The binder covers a patch of loops and short strand segments on an anti-anti-sigma factor from Thermomonospora, reaching the start of a helix at one edge. This surface mixes acidic side chains with glycines, whose backbone lies open to a partner. The binder is an antibody Fv.

Target: MSELPDFDDGSLRIERTVRPFGLSLAGEIDDLTYPALVSALDRLAAEPEYGDLHLDLSRVGFCDLAGLRAMVGLAERLEAGRRVVLHAPAPPLRTVLHVVGWDDVRGLVVEG

Starting design: VH: QVQLQQSGPELVKPGASVKISCKASGYTFTNGQISWVKQRPGEGPEWIGRIFPWNGNTSSTGKFKDKATLTADKSSNTAYIHLSSLTSEDSAVYFCARDSSSSGFGYWGQGTTLTVSS VL: DIQMTQSPASLSASVGEAVTITCRLSENTGNLVAWYQQKQGKSPQLLVYRASRLAEGVPSRFSGSGSGTQFSLKINSLQPEDFGTYYCQHYGLDSSTFGGGTKLEIK

Predicted starting complex, target first:
Amino acid sequence: MSELPDFDDGSLRIERTVRPFGLSLAGEIDDLTYPALVSALDRLAAEPEYGDLHLDLSRVGFCDLAGLRAMVGLAERLEAGRRVVLHAPAPPLRTVLHVVGWDDVRGLVVEG
Amino acid sequence: QVQLQQSGPELVKPGASVKISCKASGYTFTNGQISWVKQRPGEGPEWIGRIFPWNGNTSSTGKFKDKATLTADKSSNTAYIHLSSLTSEDSAVYFCARDSSSSGFGYWGQGTTLTVSS
Amino acid sequence: DIQMTQSPASLSASVGEAVTITCRLSENTGNLVAWYQQKQGKSPQLLVYRASRLAEGVPSRFSGSGSGTQFSLKINSLQPEDFGTYYCQHYGLDSSTFGGGTKLEIK
């Protein structure tokens, strides 16, 4: 059975995940959906959890620089030893992370 | 400048197949998705489906699942629609468009006229 | 499936007049409604997205409004270049549906 998503306005869908602990995102991250992304990231980070935060980007068709920065910023705010794991970002997003040096940020891991 | 350049008009016989191309330029082809739209003379546009070029994933309406196959070639920045078992009902102009779930279809190809005639 | 009922099907108006075209959706899906202008023999051109946001380069005489299941495109002070066919569209993450169109003739 599916549960109600954490956010869904038809342009961006955000669902809380358990295994792994994190969020699954689908659609587009831009200036119009950015507030929803930030709110979901903040709520995720506020959970009483000790492990890594997993963000599944495999269904994200577009993400602007600000959205990507918000996810990287989450990693920078986490306690030492915890990480944000970005799963399956589209090739353009992976390239941006590399070019700007964000794939070297402590607490950020890119997989898939 | 975002541009979508489609292949030229096609005149084909019933029962044949055709492949229409849509070459993208002016943006990173793997960033976003491409939709295909059918428009018969005197009628409104009809959405066929979309493709995510970077992973090849597609979705389409049930009406078109046995008629149209969507593909993309990342090396040539080109999306394709393959239409099979053509009948006169398939005669239409076919458009590709850059598809955004946030801001709609902002950029369109020029259209490809398909005429199926016996 | 979301059905879109666009009205009127055709409309005749003079240069300088204001016109309104409406689109009704079979269910409330938020504000992911776009409007397009299509000239004979050309591809559609985006005018409005997210119900009320003007696309880049679109003259300010065009405006979109609406919420829930009722959406409108208004053209203030019609110009000769505004004749053509107008379409509404529901779009989004899952699917897309177009309205039946409104043919606007300028007299």
């Amino acid at each position: 059975m599916s549960e109600l998503p954490d956010f869904d306005d038809g342009s961006l869908r955000i669902e809380r995940t358990v295994r792994p602990f994190g969020l699954s995102l689908a659609g587009e991250i831009d200036d119009l959906t950015y507030p929803a992304l930030v709110s979901a990231l903040d709520r995720l980070a506020a959970e009483p959890e000790y492990g890594d935060l997993h963000l599944d980007l495999s269904r994200v068709g577009f993400c602007d620089l600000a959205g990507l920065r918000a996810m990287v910023g989450l990693a920078e705010r986490l306690e030492a030893g915890r990480r944000v794991v970005l799963h399956a970002p589209a090739p353009p997003l992976r390239t941006v992370l590399h070019v700007v040096g964000w794939d070297d940020v402590r607490g950020l891991v890119v997989e898939g | 400048q975002v541009q979508l350049q489609q292949s030229g008009p096609e005149l084909v016989k019933p029962g044949a197949s055709v492949k229409i191309s849509c070459k993208a330029s002016g943006y990173t082809f793997t960033n976003g998705q491409i939709s295909w739209v059918k428009q018969r003379p005197g009628e409104g546009p009809e959405w066929i489906g979309r493709i995510f070029p970077w992973n090849g994933n597609t979705s389409s309406t049930g009406k078109f699942k046995d008629k149209a196959t969507l593909t993309a070639d990342k090396s040539s920045n080109t999306a394709y629609i393959h239409l099979s078992s053509l009948t006169s009902e398939d005669s239409a102009v076919y458009f590709c468009a850059r598809d955004s779930s946030s801001s709609g279809f902002g950029y369109w190809g020029q259209g490809t006229t398909l005429t199926v005639s016996s | 499936d979301i059905q879109m009922t666009q009205s009127p099907a055709s409309l005749s108006a003079s240069v300088g007049e204001a016109v309104t075209i409406t689109c009704r959706l079979s269910e409330n899906t938020g504000n992911l409604v776009a409007w397009y202008q299509q000239k004979q023999g050309k591809s559609p051109q985006l005018l409005v997205y997210r119900a009320s946001r003007l696309a880049e380069g679109v003259p300010s005489r065009f405006s979109g409004s609406g919420s829930g299941t009722q959406f409108s495109l208004k053209i203030n002070s019609l110009q000769p270049e505004d004749f053509g066919t107008y379409y509404c569209q529901h779009y989004g993450l899952d699917s897309s549906t177009f309205g039946g169109g409104t043919k606007l003739e300028i007299k």

Every structure and outcome here comes from a prediction, and nothing is measured in the laboratory. Numbering runs sequentially along each chain, not by an antibody scheme. Binder residues carry VH or VL, and unlabelled residues belong to the target. Each candidate is built from the running best, initially the starting design, and compared with it.

Q: What do VH Asp99Asn and VH Ser102Tyr, both in CDR-H3, do to the starting design?

A: Predicted binding is much weaker. VH Asp99 only grazes Glu28, whereas VH Ser102 rests against Glu28 and hydrogen-bonds to Asp30. The candidate has no reliable pose. Tyrosine may be too long to take over serine's bond, but the lost charge could also matter.

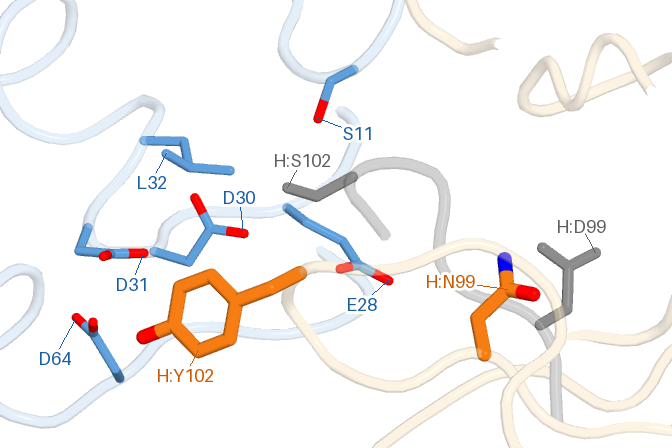
VH Ser102Tyr and VH Asp99Asn are overlaid on the earlier pose near Glu28 and Asp30, with old side chains gray, new ones orange and target residues blue. Each close-up shows one of several predicted models, with close polar atoms joined by dashes; only those that persist from model to model count as bonds in the text.

Q: How does a candidate fare with VH Gly32Arg in CDR-H1, VL Leu32Thr in CDR-L1 and VL Tyr49Asn in the framework?

A: It ranks higher and becomes the running best, carrying all three forward. VH Arg32 trades glycine's backbone hydrogen bond with Gly61 for a salt bridge to Glu28 and packing against Phe62. VL Thr32 touches Gly10 and Ser11 as leucine does, while VL Asn49 gives up a faint contact with the target's Leu32. The charge pairing is a plausible source of the gain, though this candidate alone cannot show that.

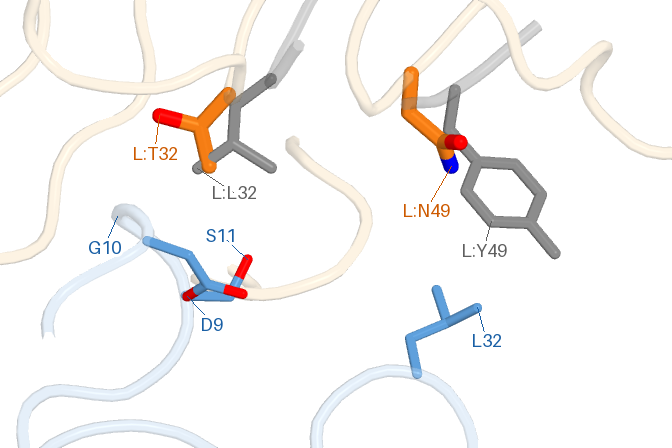
VL Leu32Thr and VL Tyr49Asn appear with the target's Asp9, Gly10, Ser11 and Leu32.

Q: What follows from combining VH Arg32Gly with VH Ser100Leu in CDR-H3?

A: Predicted affinity decreases sharply. In the running best, VH Arg32 and VH Ser100 both engage Glu28, by a salt bridge and a hydrogen bond respectively. Neither new side chain can do so, and no dependable pose emerges.

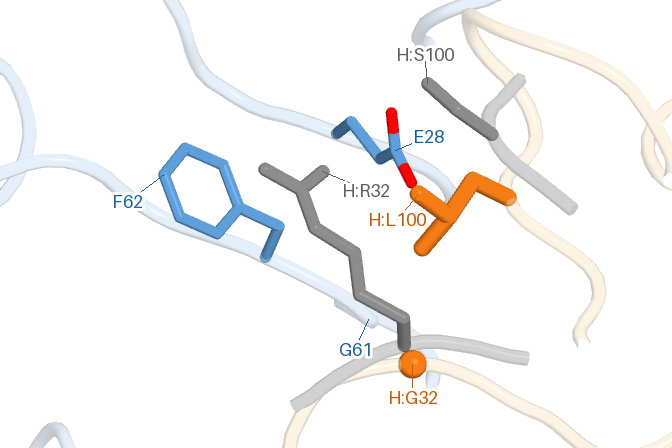
VH Arg32Gly and VH Ser100Leu are shown beside Glu28, Gly61 and Phe62.

Q: And VH Arg32Gly by itself?

A: This candidate ranks lower. Glycine recovers the backbone bond to Gly61 and CDR-H2 gains contacts with Ser58 and Arg59, but these apparently cannot replace arginine's hold on Glu28 and Phe62. This isolates the arginine's value, and shows that VH Ser100Leu deepens the loss in the previous candidate.

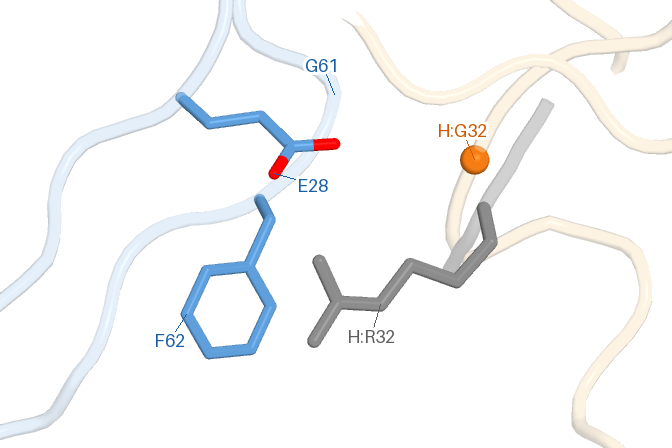
VH Arg32Gly is drawn with Glu28, Gly61 and Phe62.

Q: What if VH Asn31Gly, in CDR-H1, joins VH Arg32Gly and VH Ser100Leu?

A: The result is expected to be a far weaker binder. VH Asn31 loses the side chain that lies against Pro92, the same bonds to Glu28 are removed, and the pose is uncertain. The other two mutations already cause a large drop, so little is learned about VH Asn31.

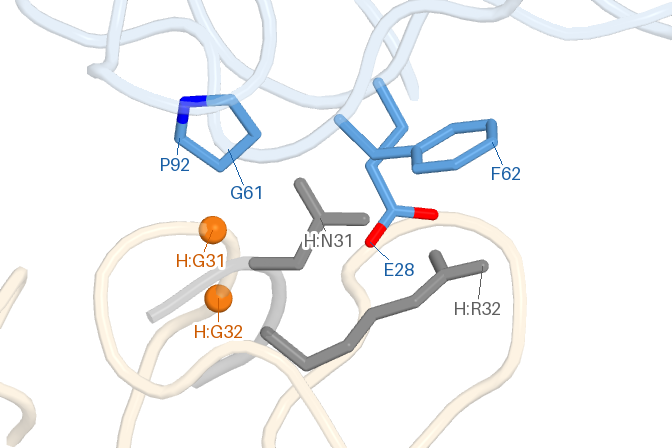
VH Asn31Gly and VH Arg32Gly are seen with Glu28, Phe62 and Pro92.

Q: Where do VH Ser102Glu and VL Gly92Asp, in CDR-L3, leave the design?

A: It ranks far lower. VH Ser102 bonds to Asp30 and VL Gly92 just brushes Gly10, but the mutated Fv cannot be placed with confidence. Both mutations bring negative charge toward an acidic surface, so repulsion is a reasonable guess, as is crowding.

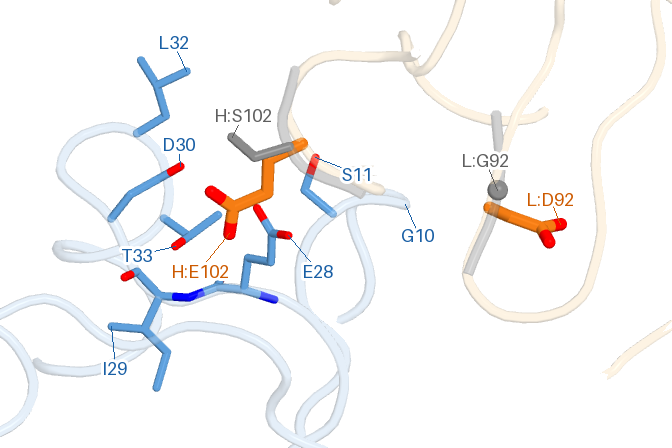
VH Ser102Glu and VL Gly92Asp are superimposed on the earlier pose near Gly10, Glu28 and Asp30.

Q: What is the effect of VH Thr30Tyr in CDR-H1 with VH Phe52Val in CDR-H2?

A: Predicted binding is essentially unchanged, and the running best stays. VH Thr30 skims Pro92 and VH Phe52 leans on Gly61, while neither replacement keeps a stable contact. These contacts therefore seem dispensable.

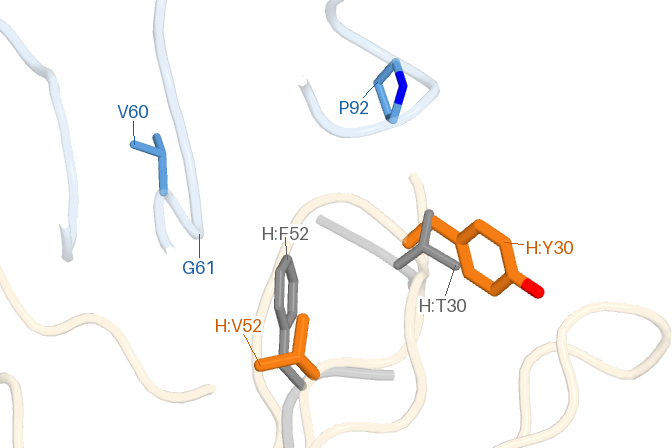
VH Thr30Tyr and VH Phe52Val are pictured with Val60, Gly61 and Pro92.

Q: How about VH Asn55Tyr in CDR-H2 together with VH Ser100Pro?

A: There is a large decrease in predicted affinity. VH Asn55 hardly reaches Ser58, but VH Ser100 bonds to Glu28, and the candidate lacks a trustworthy pose. Proline has no hydrogen bond donor and may reshape CDR-H3, although the tyrosine's share is unknown.

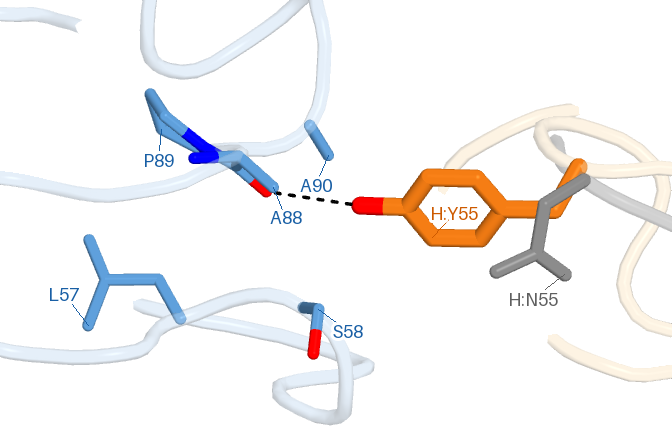
VH Asn55Tyr is shown near Ser58, Pro89 and Ala90.

Q: What does VL Thr32Phe do alone?

A: It makes predicted binding much weaker. Threonine sits against Gly10 and Ser11, and with phenylalanine no convincing pose is found. Since both leucine and threonine fit here, the rigid ring is probably too bulky for the space beside this loop.

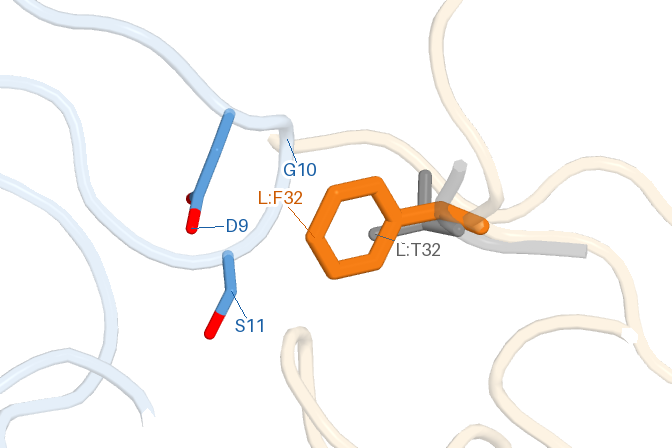
VL Thr32Phe is drawn against Asp9, Gly10 and Ser11.

Q: What does VL Gly30Arg, also in CDR-L1, do alone?

A: Predicted affinity increases, and this is the new running best. Where glycine scarcely meets Asp9, arginine lies along Asp8, Asp9 and Gly10. Its length adds contact, and its positive charge probably suits the aspartates.

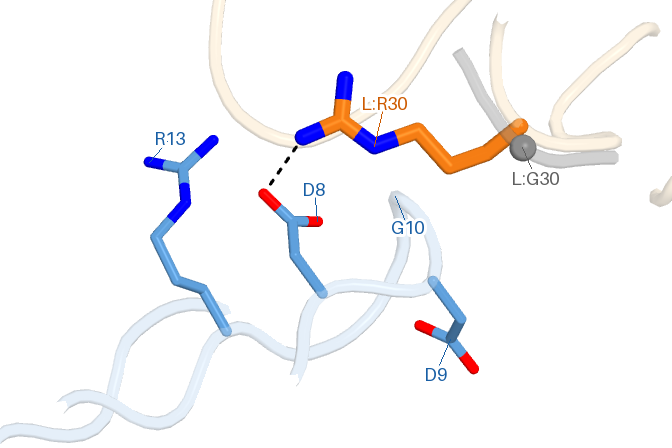
VL Gly30Arg appears alongside Asp8, Asp9, Gly10 and Arg13.

Q: How does VL Leu93Phe in CDR-L3 compare?

A: It is expected to be a weaker binder. Leucine nestles among Gly10, Ser11, Leu12, Arg13, Ala26 and Gly27. Phenylalanine preserves the backbone bond to Gly10 but packs against only Arg13 and Ala26. A branched side chain seems to follow this surface better than a flat ring.

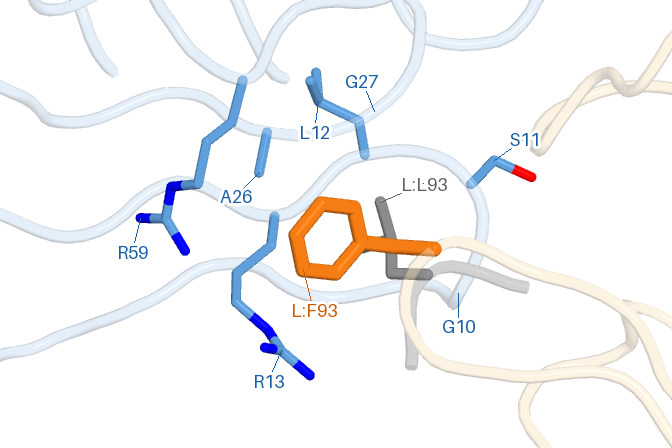
VL Leu93Phe is shown among Gly10, Leu12, Arg13, Ala26 and Gly27.

Q: What happens with VH Ser100Leu and VL Arg30Gly?

A: Predicted binding is weaker. VL Gly30 no longer holds the stretch from Asp8 to Gly10. VH Leu100 touches Glu28 without hydrogen-bonding to it, and VH Ser102 loses its bond to Asp30. Removing the VL arginine could explain the drop by itself. A pose survives, so leucine can be accommodated, perhaps because VH Arg32 still holds Glu28.

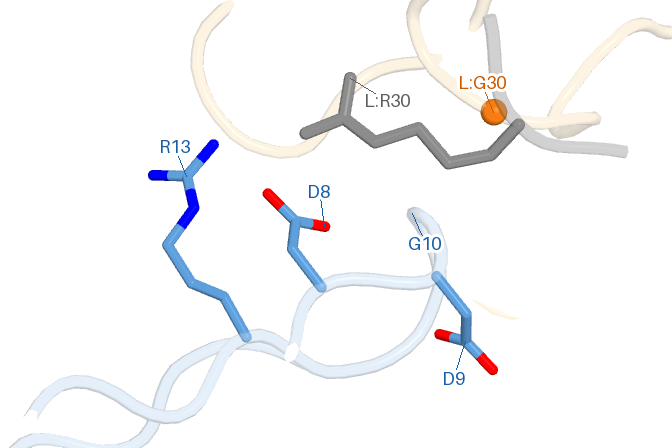
VL Arg30Gly is seen beside Asp8, Asp9 and Gly10.

Q: What comes of VH Phe52Tyr with VH Ser101Pro in CDR-H3?

A: Predicted binding is stronger, and both enter the running best. VH Pro101 gives up serine's side-chain bonds to the backbone of Ser11 and Glu28, but keeps its own backbone bond to Ser11 and packs against Ser11, Gly27 and Glu28. VH Tyr52 loses phenylalanine's contact with Val60 and Gly61, while VH Asn31 and VH Trp54 gain bonds to the backbone of Phe62 and Ser58 respectively. Proline may stiffen the loop in a useful shape, but neither mutation is tested alone.

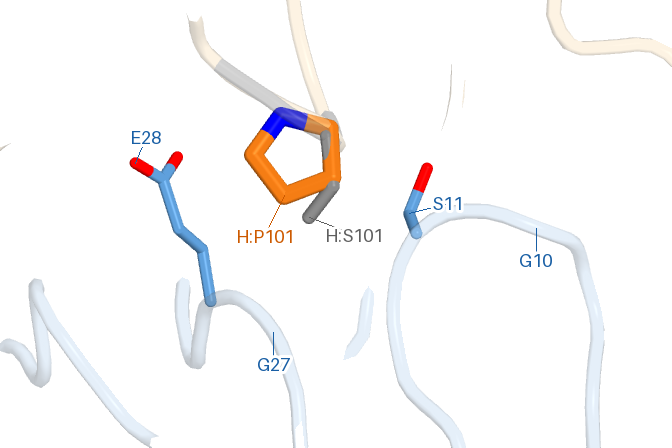
VH Ser101Pro is drawn with Ser11, Gly27 and Glu28.

Q: What about VH Ser102Ala combined with VL Gly92Ala and VL Asp94Gly in CDR-L3?

A: The candidate ranks much lower. It removes the hydroxyl that bonds to Asp30 and the carboxylate that pairs with Arg13, and adds a methyl group near Gly10. No reliable pose results, and any of the three could be responsible.

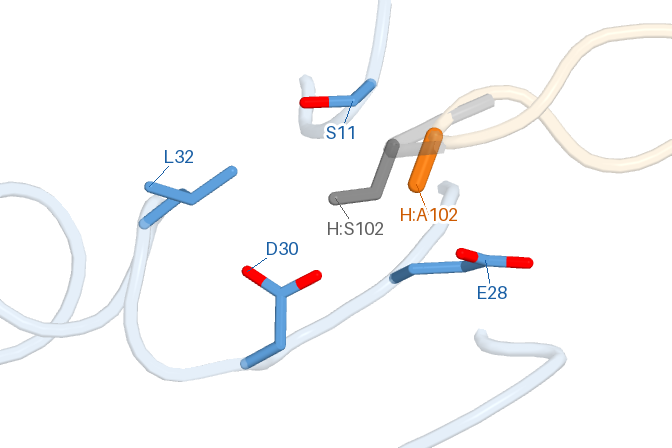
VH Ser102Ala is shown near Glu28, Asp30 and the target's Leu32.

Q: How does the design respond to VH Arg32Leu?

A: Predicted affinity decreases greatly. Arginine pairs with Glu28 and lies on Phe62, whereas leucine leaves the pose unresolved. It may do more harm than glycine because it puts nonpolar bulk beside a carboxylate, though the two are tested on different backgrounds.

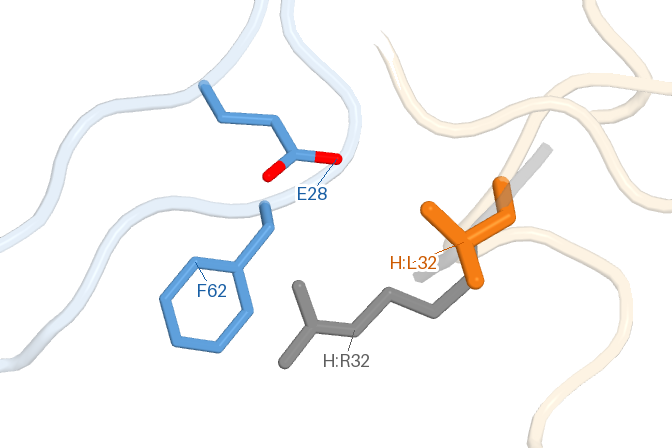
VH Arg32Leu appears with Glu28 and Phe62.

Q: What do VH Ser100Val and VH Ser102Pro do together?

A: They give what is expected to be a much weaker binder. The serines bond to Glu28 and Asp30 respectively, and without them the Fv has no well-defined placement. Losing both hydroxyls is a likely cause, though the added proline may also distort the loop.

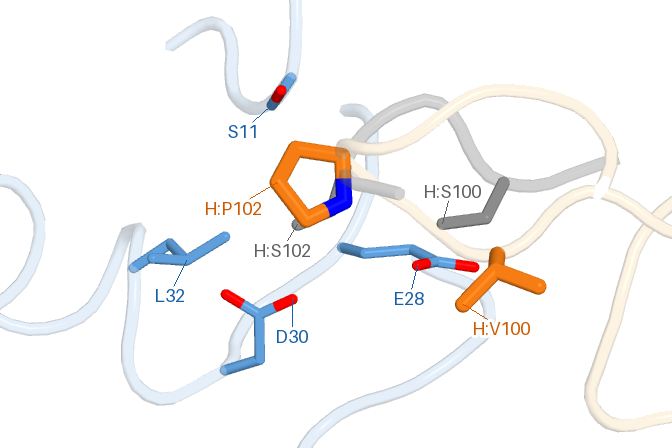
VH Ser100Val and VH Ser102Pro are overlaid on the earlier pose near Glu28 and Asp30.

The best design overall carries VH Gly32Arg, VH Phe52Tyr, VH Ser101Pro, VL Gly30Arg, VL Leu32Thr and VL Tyr49Asn. It ranks far higher than the start, and its predicted interface is moderately confident.

Final design: VH: QVQLQQSGPELVKPGASVKISCKASGYTFTNRQISWVKQRPGEGPEWIGRIYPWNGNTSSTGKFKDKATLTADKSSNTAYIHLSSLTSEDSAVYFCARDSPSSGFGYWGQGTTLTVSS VL: DIQMTQSPASLSASVGEAVTITCRLSENTRNTVAWYQQKQGKSPQLLVNRASRLAEGVPSRFSGSGSGTQFSLKINSLQPEDFGTYYCQHYGLDSSTFGGGTKLEIK

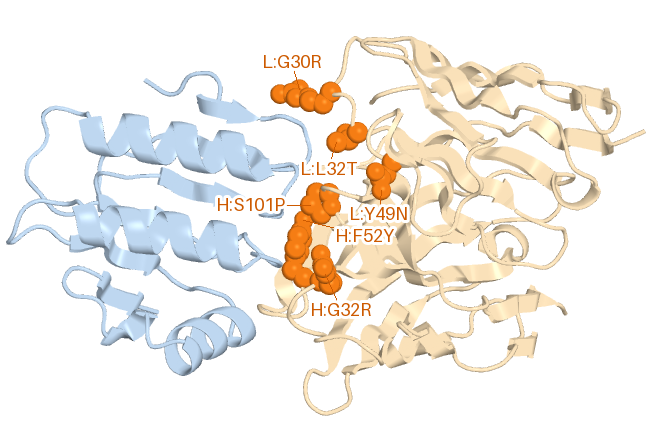
The whole final complex shows the target in pale blue, the binder in pale orange and side chains that differ from the start as orange spheres.

The predictions favor positive charge and hydrogen bond donors facing this target's acidic residues. The clearest support is for VH Arg32, pairing with Glu28 beside Phe62, and VL Arg30, which forms a salt bridge with Asp8 in the final model. They also favor small hydroxyl side chains at VH positions 100 and 102, for Glu28 and Asp30, although neither serine is mutated alone. Proline at VH position 101 fits between them.

Around Gly10, shape appears to matter most, with threonine or leucine fitting at VL position 32 and leucine preferred at VL position 93. VL Arg50 against Asp9 and Ser11, VL Asp94 against Arg13 and VH Trp54 against Val60, Gly61 and Ala90 round out the modelled interface, without individual tests. VH positions 30 and 52 look more tolerant. The predictions argue against phenylalanine at VL positions 32 and 93, against stripping away the polar partners of Glu28 and, less certainly, against adding acidic side chains to this already acidic interface.